# Tuning a minibinder against the sulfurtransferase TusC

The target, sulfurtransferase TusC from Kushneria: MESKSILVVVRHPPHGSSWVREGLETALVGAALGQPPNLLFSGDGILALLAHQQRGALGQKGSAAMLEGLSLYDIEPLWYDRHSLEARGLDASQLIPGCQQASTADMIARHDVVMSF

The starting design, a minibinder of 92 residues: SEEEEEYFYELFKGNARKSFKNIMKLLRRLLEEIKKNGRVPEELFSELFESAEEFKKAVRESGYDKEDIKKAKKYFKEQYNEFIDLWEEKFQ

The two are predicted to dock like this:
């Protein structure tokens, strides 16, 4: 039986809720059980990838540690939606290392299952 | 299958058995939560991740047959895929 390809999409910002942490936990569970997903940040979710937020006022326990560990679990690269970044006036140089731009539509079309957070 | 699960439960001892049992319990709870409530408490994902890591550590430190370890991991993945199918059904 072939495994289904899984895309985890994080759309909510890192502050004000647990959505980012839940998305990261879901991705890590898949990886731990031998089915690592692709992980895409879109909408306000891209704020979780900002380098200054990882080490400054937004560096929350758990989420920052999970992000740092993702590549050890074959969750790489960290995909982000280009339009979401541009719409917020952000530049790719502001993101943590390991990010690659993607089209959200293309990513959704290429995966069997999409889990949104 | 119940037969496969019993085989692994009897095969593994100590911490490997304990973590195997806990993973299966949590996978069943994932299935129950998605079926009943259409959602999963975040604590279940966290607990499942931790138990999977405990199992990997326990079998790495022991002399189990590599093929038995591989089969057990495949069994976990198959149970997780059942959960994924239900997730897709509920949200797709």
């Amino acid at each position: 039986m072939e495994s289904k390809s899984i895309l985890v999409v994080v759309r909510h910002p890192p502050h004000g809720s647990s959505w980012v942490r839940e998305g990261l936990e879901t991705a890590l569970v898949g990886a731990a059980l031998g089915q690592p997903p692709n992980l895409l940040f879109s909408g306000d979710g891209i704020l979780a990838l900002l380098a200054h937020q990882q080490r400054g006022a937004l560096g929350q326990k758990g989420s920052a540690a999970m992000l740092e560990g993702l590549s050890l679990y074959d969750i790489e690269p960290l995909w982000y939606d280009r339009h979401s970044l541009e719409a917020r006036g952000l530049d790719a140089s502001q993101l943590i290392p390991g990010c690659q731009q993607a089209s959200t539509a293309d990513m959704i079309a290429r995966h069997d299952v999409v889990m949104s957070f | 299958s119940e037969e496969e699960e019993e085989y692994f439960y009897e095969l593994f001892k100590g911490n490997a058995r304990k973590s195997f049992k806990n993973i299966m319990k949590l996978l069943r709870r994932l299935l129950e939560e998605i079926k009943k409530n259409g959602r999963v408490p975040e604590e279940l994902f966290s607990e499942l991740f931790e138990s999977a890591e405990e199992f990997k550590k326990a079998v790495r430190e022991s002399g189990y047959d590599k093929e038995d370890i591989k089969k057990a991991k495949k069994y976990f993945k198959e149970q997780y895929n059942e959960f994924i199918d239900l997730w897709e059904e509920k949200f797709q």

The site on TusC combined a helical face with neighbouring strands. The face ran from the charged Arg21, Glu22 and Glu25 to the nonpolar Leu28, Val29, Ala32 and Leu33, with Tyr73 nearby, while the strands offered Ile6, Val113, Met115 and Phe117. The starting binder laid its third helix along the helical face, and its fourth reached across to the strands.

Nothing was measured in the lab, so every structure and outcome here is a computed prediction. Each round made substitutions in the parent sequence, meaning the best binder design up to that point.

## Round 1: E42D and I84V

In silico, the affinity of the variant with E42D and I84V declined relative to the parent sequence. Both substitutions shortened a side chain. In helix 3, Asp42 lost the salt bridge that Glu42 had made with the target's Arg21, yet stayed near the like charge of target Glu22. In helix 4, Val84 still touched the target's Ile6 and Val113 but no longer reached Met115. Either loss could have been responsible.

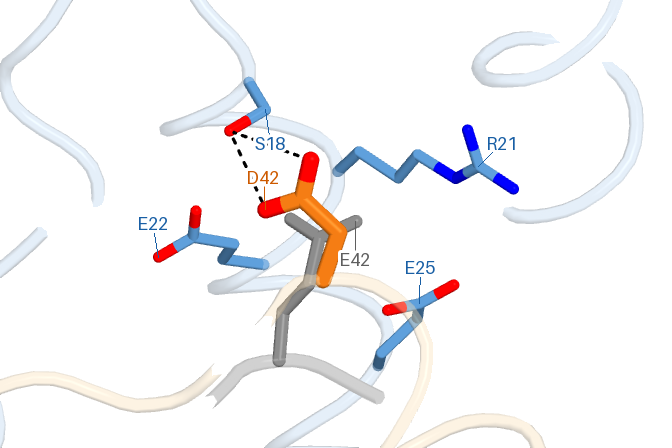
E42D beside target Arg21, Glu22 and Glu25, with the old side chain gray, the new one orange and target residues blue. In every panel, a dashed line is a polar contact in that particular model; the discussion ignores those that don't recur across predictions.

## Round 2: S46K

With S46K, the predicted affinity was far lower than the parent's. Ser46, in helix 3, had only grazed the target's Glu25. A lysine might have paired with that acid, but the variant could not be placed reliably on the target. Perhaps the long side chain lacked room.

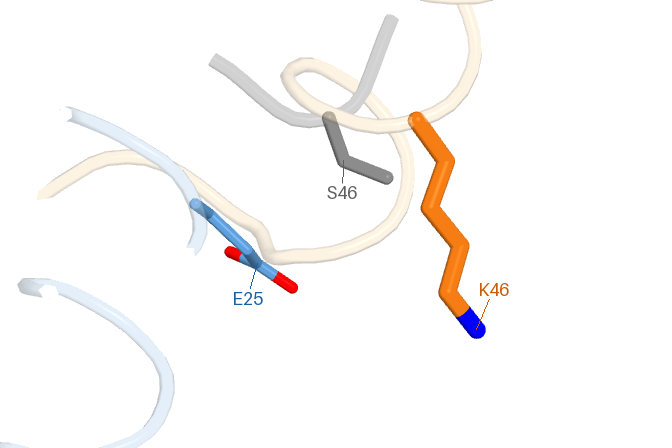
S46K with target Glu25.

## Round 3: L27F

Applied to the parent sequence, L27F was predicted to disfavor binding strongly. Leu27 lay in helix 2 and just brushed the target's Leu33. The variant had no trustworthy binding pose, so the cause was unclear, though a bulky ring may have disturbed the packing among the binder's own helices.

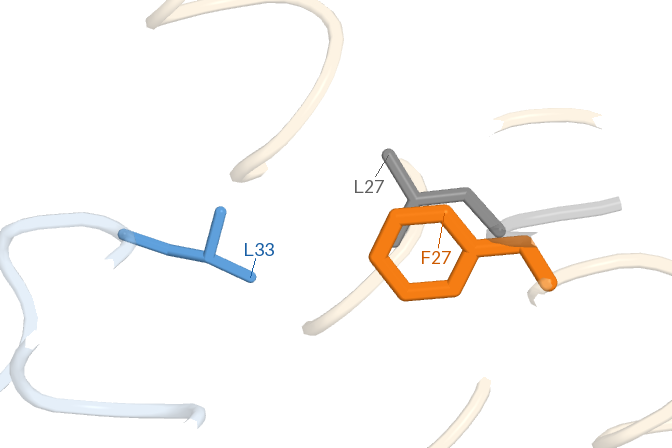
L27F with target Leu33.

## Round 4: K73M and W87Y

Once K73M and W87Y were made, the modelled interaction was strengthened. Both sat in helix 4. Lys73 had skimmed the target's Leu33, and Met73 skimmed Ala32 as well, without bringing a charge to that nonpolar patch. Tyr87 rested on target Met115, as Trp87 had, and added a hydrogen bond to the backbone of target Ser116. The credit could not be divided, and the pair was carried forward.

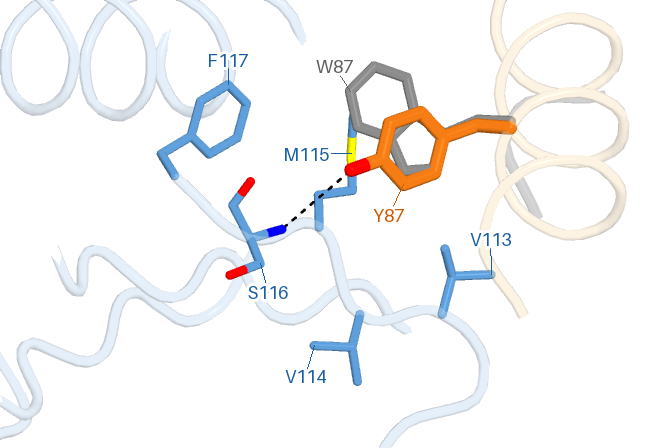
W87Y with target Met115, Ser116 and Phe117.

## Round 5: Y80F

Carrying Y80F, the binder was expected to bind worse than the parent. In helix 4, Phe80 covered the same target residues as Tyr80: Val29, Gly30 and Leu33. Elsewhere, binder Met73 and Phe76 settled against target Leu33, while binder Glu53 came away from target Tyr73. The ring's contacts did not explain the decline, but the missing hydroxyl evidently mattered.

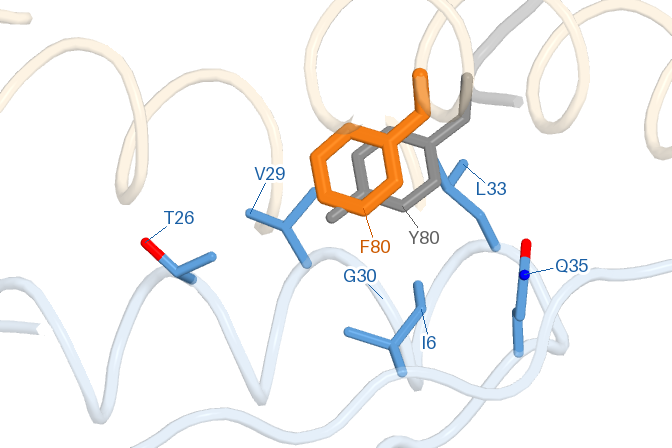
Y80F with target Thr26, Val29, Gly30 and Leu33.

## Round 6: L48K and K77R

Our calculations indicated that L48K with K77R strongly disfavored complex formation. Leu48, in helix 3, had leaned on the target's Val29. Lys77, in helix 4, had hydrogen-bonded to target Ser3 and the Gly34 backbone and lain against Gln35. No dependable pose emerged. Burying a charge against Val29 was a plausible cause, but neither substitution was tested alone.

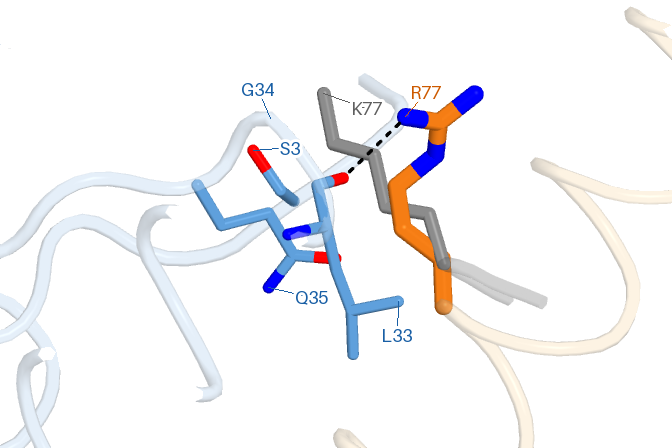
K77R with target Ser3, Gly34 and Gln35.

## Round 7: F45L

In silico, the F45L variant's affinity improved over the parent sequence. In helix 3, Phe45 had contacted the target's Glu25, Thr26 and Val29, whereas Leu45 met Glu22, Glu25 and Val29. Binder Met73 and Phe76 closed onto target Leu33, although binder Glu88 lost its salt bridge to target Lys4. Removing the rigid ring may have let the helices seat better. F45L was carried forward.

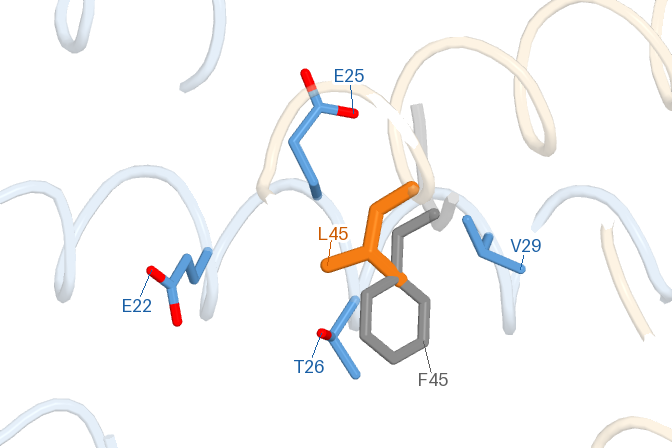
F45L with target Glu22, Glu25, Thr26 and Val29.

## Round 8: K56A

The K56A variant's computed affinity was much lower than the parent's. From helix 3, Lys56 had donated a hydrogen bond to the backbone of the target's Ala32. Ala56 made no lasting contact, and binder Glu53 also slipped off target Tyr73. The lysine probably anchored this end of the helix.

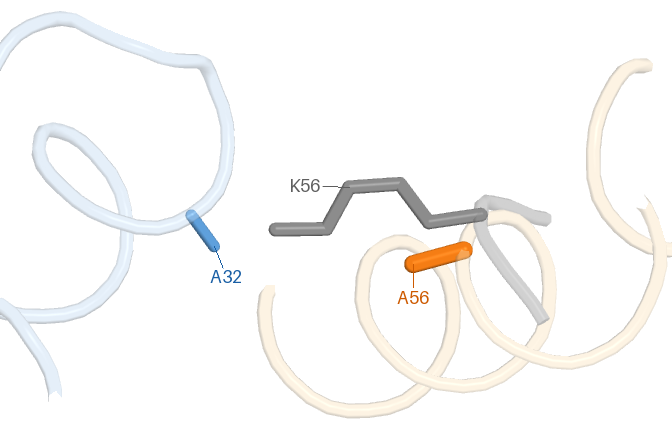
K56A with target Ala32.

## Round 9: Y87F

Introduced into the parent sequence, Y87F was predicted to disfavor binding sharply. Tyr87 had lain against the target's Met115 and Phe117 while hydrogen-bonding to the Ser116 backbone. With only its hydroxyl removed, the binder found no convincing pose. Tryptophan had allowed a pose without that bond, perhaps through its larger surface, but the smaller ring seemed to need its polar anchor.

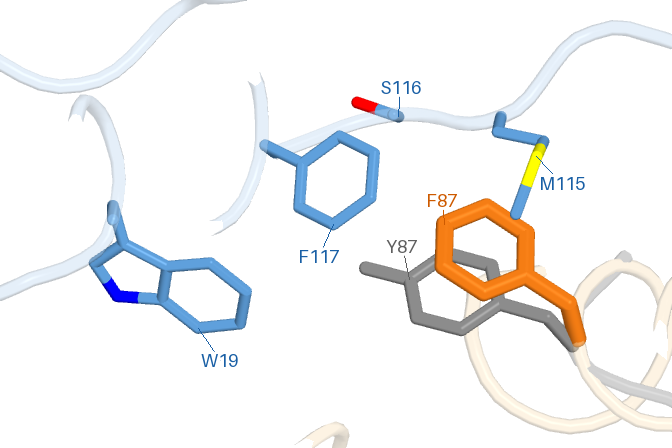
Y87F, overlaid on the parent's pose, with target Met115, Ser116 and Phe117.

## Round 10: K74Q

Once K74Q was made, the modelled interaction stayed about as strong as the parent's. Lys74, in helix 4, had no persistent target contact, and Gln74 merely brushed the target's Met1. This peripheral charge seemed to matter little, and the parent was kept.

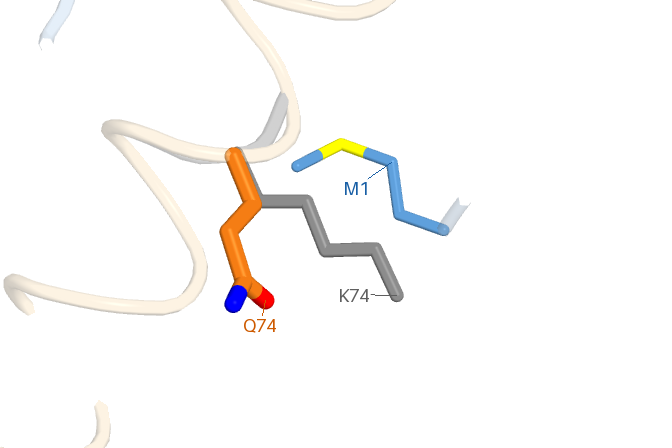
K74Q with target Met1.

## Round 11: E42R

Carrying E42R, the binder was predicted to bind worse than the parent. Arg42 lay against the target's Glu22 and Glu25, but replaced the salt bridge to target Arg21 with a like-charge encounter. Binder Ser46 and Glu88 gained polar contacts, while binder Phe76, Tyr80 and Tyr87 each gave up an interaction. Together with round 1, this suggested that position 42 needed an acid long enough to reach Arg21.

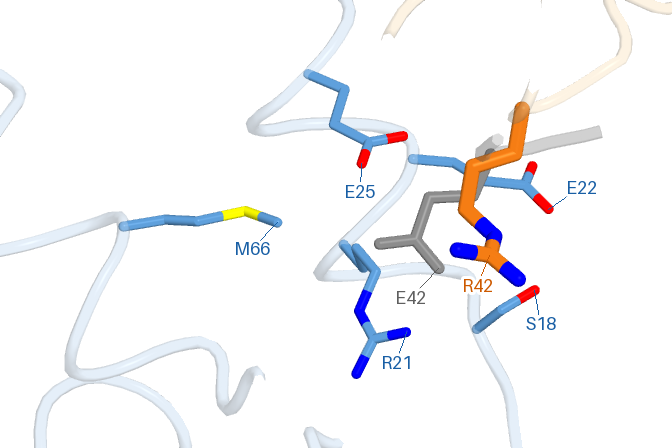
E42R with target Arg21, Glu22 and Glu25.

## Round 12: F76W

Our calculations indicated that F76W heavily disfavored complex formation. In helix 4, Trp76 touched the target's Leu33 just as Phe76 had. However, binder Met73 lost its hold on that leucine, and binder Glu88 lost a hydrogen bond to the target's Val114 backbone. The larger ring may have nudged the helix, though these changes hardly explained so large a drop.

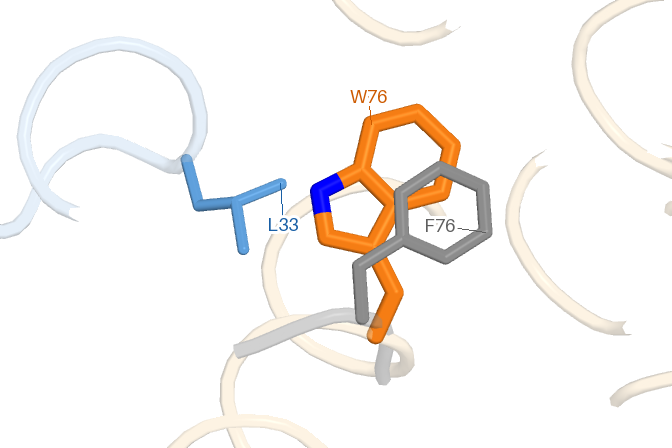
F76W with target Leu33.

## Round 13: E53A

In silico, the E53A variant's affinity fell below that of the parent sequence. Glu53, in helix 3, had lain against the target's Tyr73, and alanine was too short to keep any steady contact. Binder Glu88 also lost its bond to the target's Val114 backbone. The glutamate's reach probably helped secure this edge of the site.

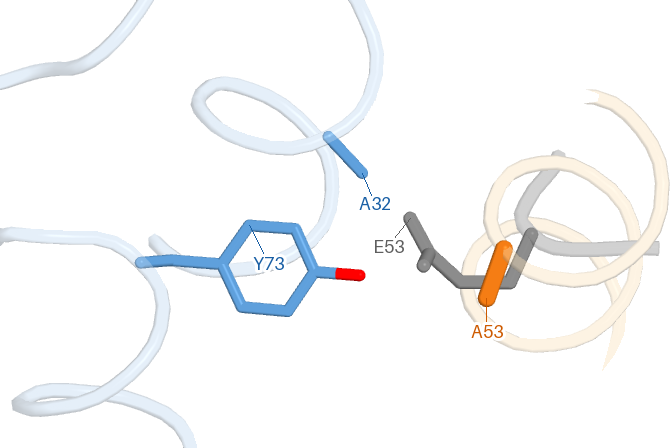
E53A with target Ala32 and Tyr73.

## Round 14: L45Q

The L45Q variant's predicted affinity was about the same as the parent's. Gln45 gave up leucine's contacts with the target's Glu22 and Glu25, kept Val29 and hydrogen-bonded to Thr26. Meanwhile, binder Tyr80 lost its bond to the Thr26 backbone and binder Glu88 regained its salt bridge to target Lys4. Gains and losses apparently balanced at this partly polar spot, and Leu45 stayed.

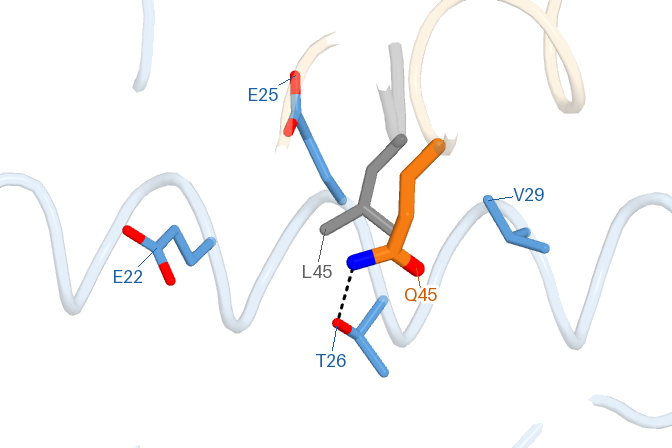
L45Q with target Glu22, Glu25, Thr26 and Val29.

## Round 15: K77Q

Applied to the parent sequence, K77Q was predicted to be roughly binding-neutral. Gln77 kept the lysine's contact with the target's Gln35 and also reached Leu33, hydrogen-bonding to its backbone. A positive charge therefore seemed unnecessary here, but the new bond brought no clear gain, and Lys77 was retained.

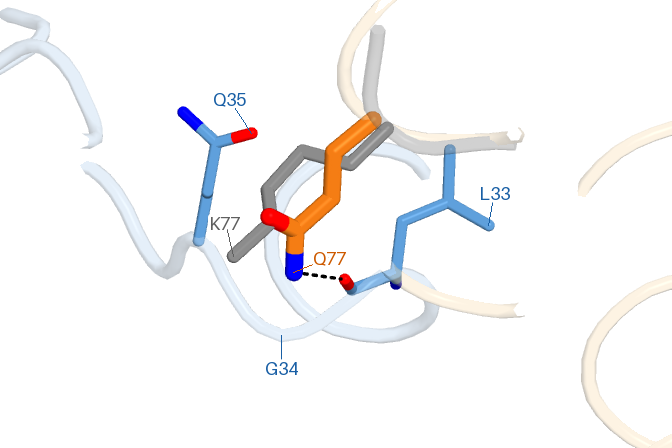
K77Q with target Leu33, Gly34 and Gln35.

## Round 16: L45R and E88Q

Once L45R and E88Q were made, the computed interaction was largely preserved. Arg45 formed a salt bridge with the target's Glu22 and a hydrogen bond with Thr26. However, Arg39, in a binder loop, lost its own bridge to Glu22 and its contact with target Trp19, so one arginine may simply have displaced another. In helix 4, Gln88 traded contacts with target Val113 and Val114 for hydrogen bonds to Lys4 and the Asp112 backbone. Neither substitution was kept.

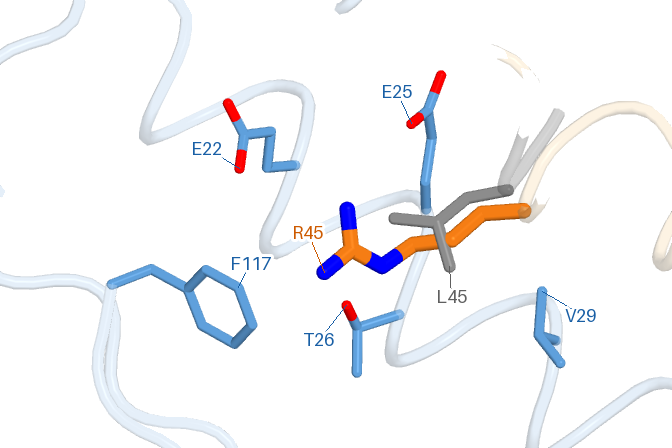
L45R with target Glu22, Glu25 and Thr26.

## Round 17: E88D

Carrying E88D, the binder was expected to bind much like the parent. The shorter Asp88 still touched the target's Val113 but lacked the hydrogen bond to the Val114 backbone. That bond appeared dispensable, which made its loss an unlikely sole explanation for rounds 12 and 13. Glu88 remained.

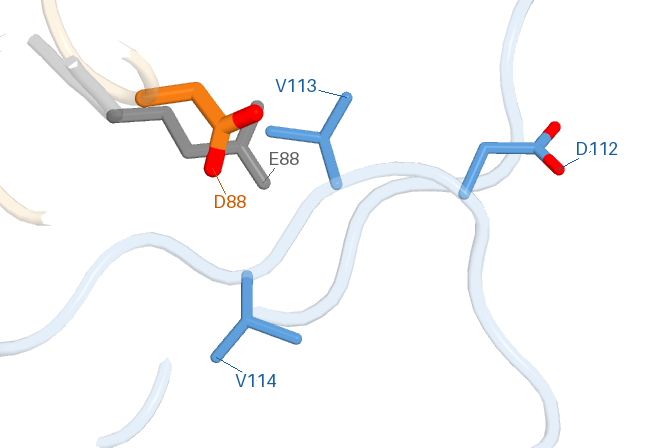
E88D with target Asp112, Val113 and Val114.

## Round 18: A52V

Our calculations indicated that A52V favored complex formation. In helix 3, Ala52 had scarcely reached the target's Ala32 and Leu33, whereas Val52 sat firmly against both. Binder Glu42 also gained contact with target Glu22. The added methyl groups probably filled a small nonpolar gap, and A52V was carried forward.

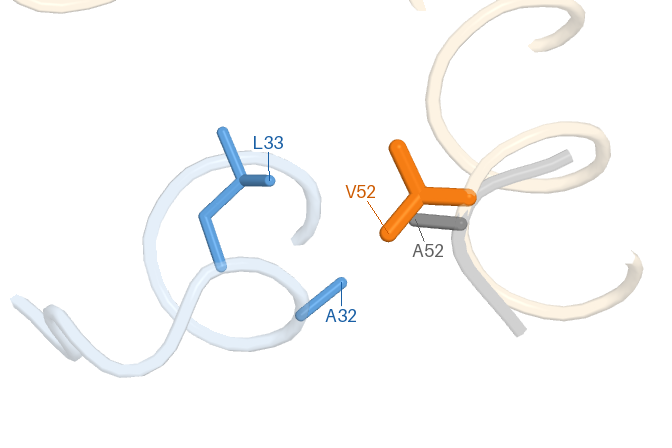
A52V with target Ala32 and Leu33.

## Round 19: F49I

In silico, the F49I variant's affinity declined steeply relative to the parent sequence. In helix 3, Phe49 had spanned the target's Leu28, Val29, Ala32 and Tyr73. Ile49 kept Leu28 and Val29 and picked up Glu25, but lost Ala32 and Tyr73. Binder Phe83 also came off target Met115. A branched side chain apparently could not cover this broad patch as the ring had, and Phe49 stayed.

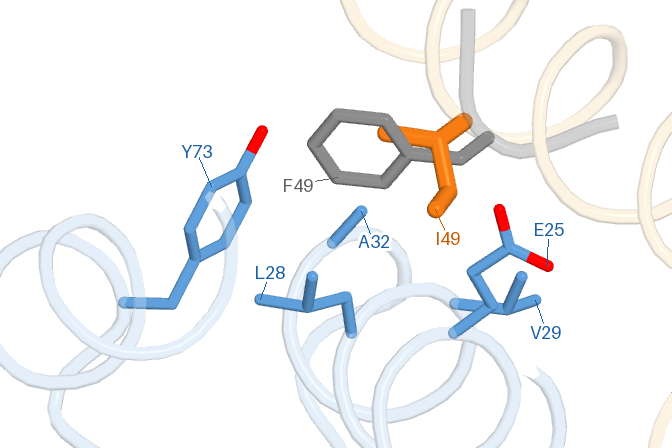
F49I with target Leu28, Val29, Ala32 and Tyr73.

## What TusC wants from a binder

The best design came from round 18 and carried F45L, A52V, K73M and W87Y. It was predicted to bind far better than the starting design, with a confidently modelled interface.

Its sequence: SEEEEEYFYELFKGNARKSFKNIMKLLRRLLEEIKKNGRVPEELLSELFESVEEFKKAVRESGYDKEDIKKAMKYFKEQYNEFIDLYEEKFQ

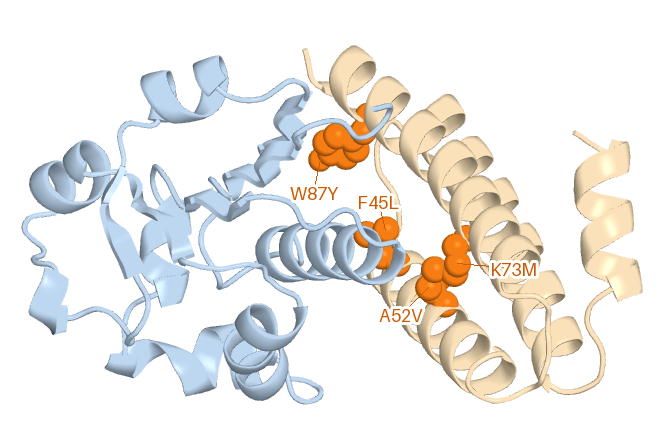
The final complex, with the target pale blue, the binder pale orange and side chains that differ from the start as orange spheres.

The predictions favored a closely fitted nonpolar core over the target's Leu28, Val29, Ala32 and Leu33. On the binder, this meant phenylalanine at 49 and 76, valine at 52 and tyrosine at 80, supported by Leu48 and Met73, which were never varied alone. Over the target's strands they favored Tyr87, whose ring covered Met115 and Phe117 while its hydroxyl reached the Ser116 backbone, with binder Phe83 and Ile84 alongside.

Around that core, they favored long polar side chains on the binder: Glu42 paired with target Arg21, Glu53 against target Tyr73 and Lys56 bonded to the target's Ala32 backbone. Binder position 45 preferred leucine to phenylalanine and also accepted glutamine, while positions 74, 77 and 88 tolerated the polar replacements tried singly.

The predictions argued against removing the hydroxyl from binder Tyr80 or Tyr87, trimming Glu53 or Lys56 to alanine, replacing the ring at 49 with isoleucine, and reversing the charge at 42. Extra bulk at binder positions 27, 46 and 76 was also disfavored. The one single substitution that gained by growing, A52V, added only a little volume where the contact had been loose.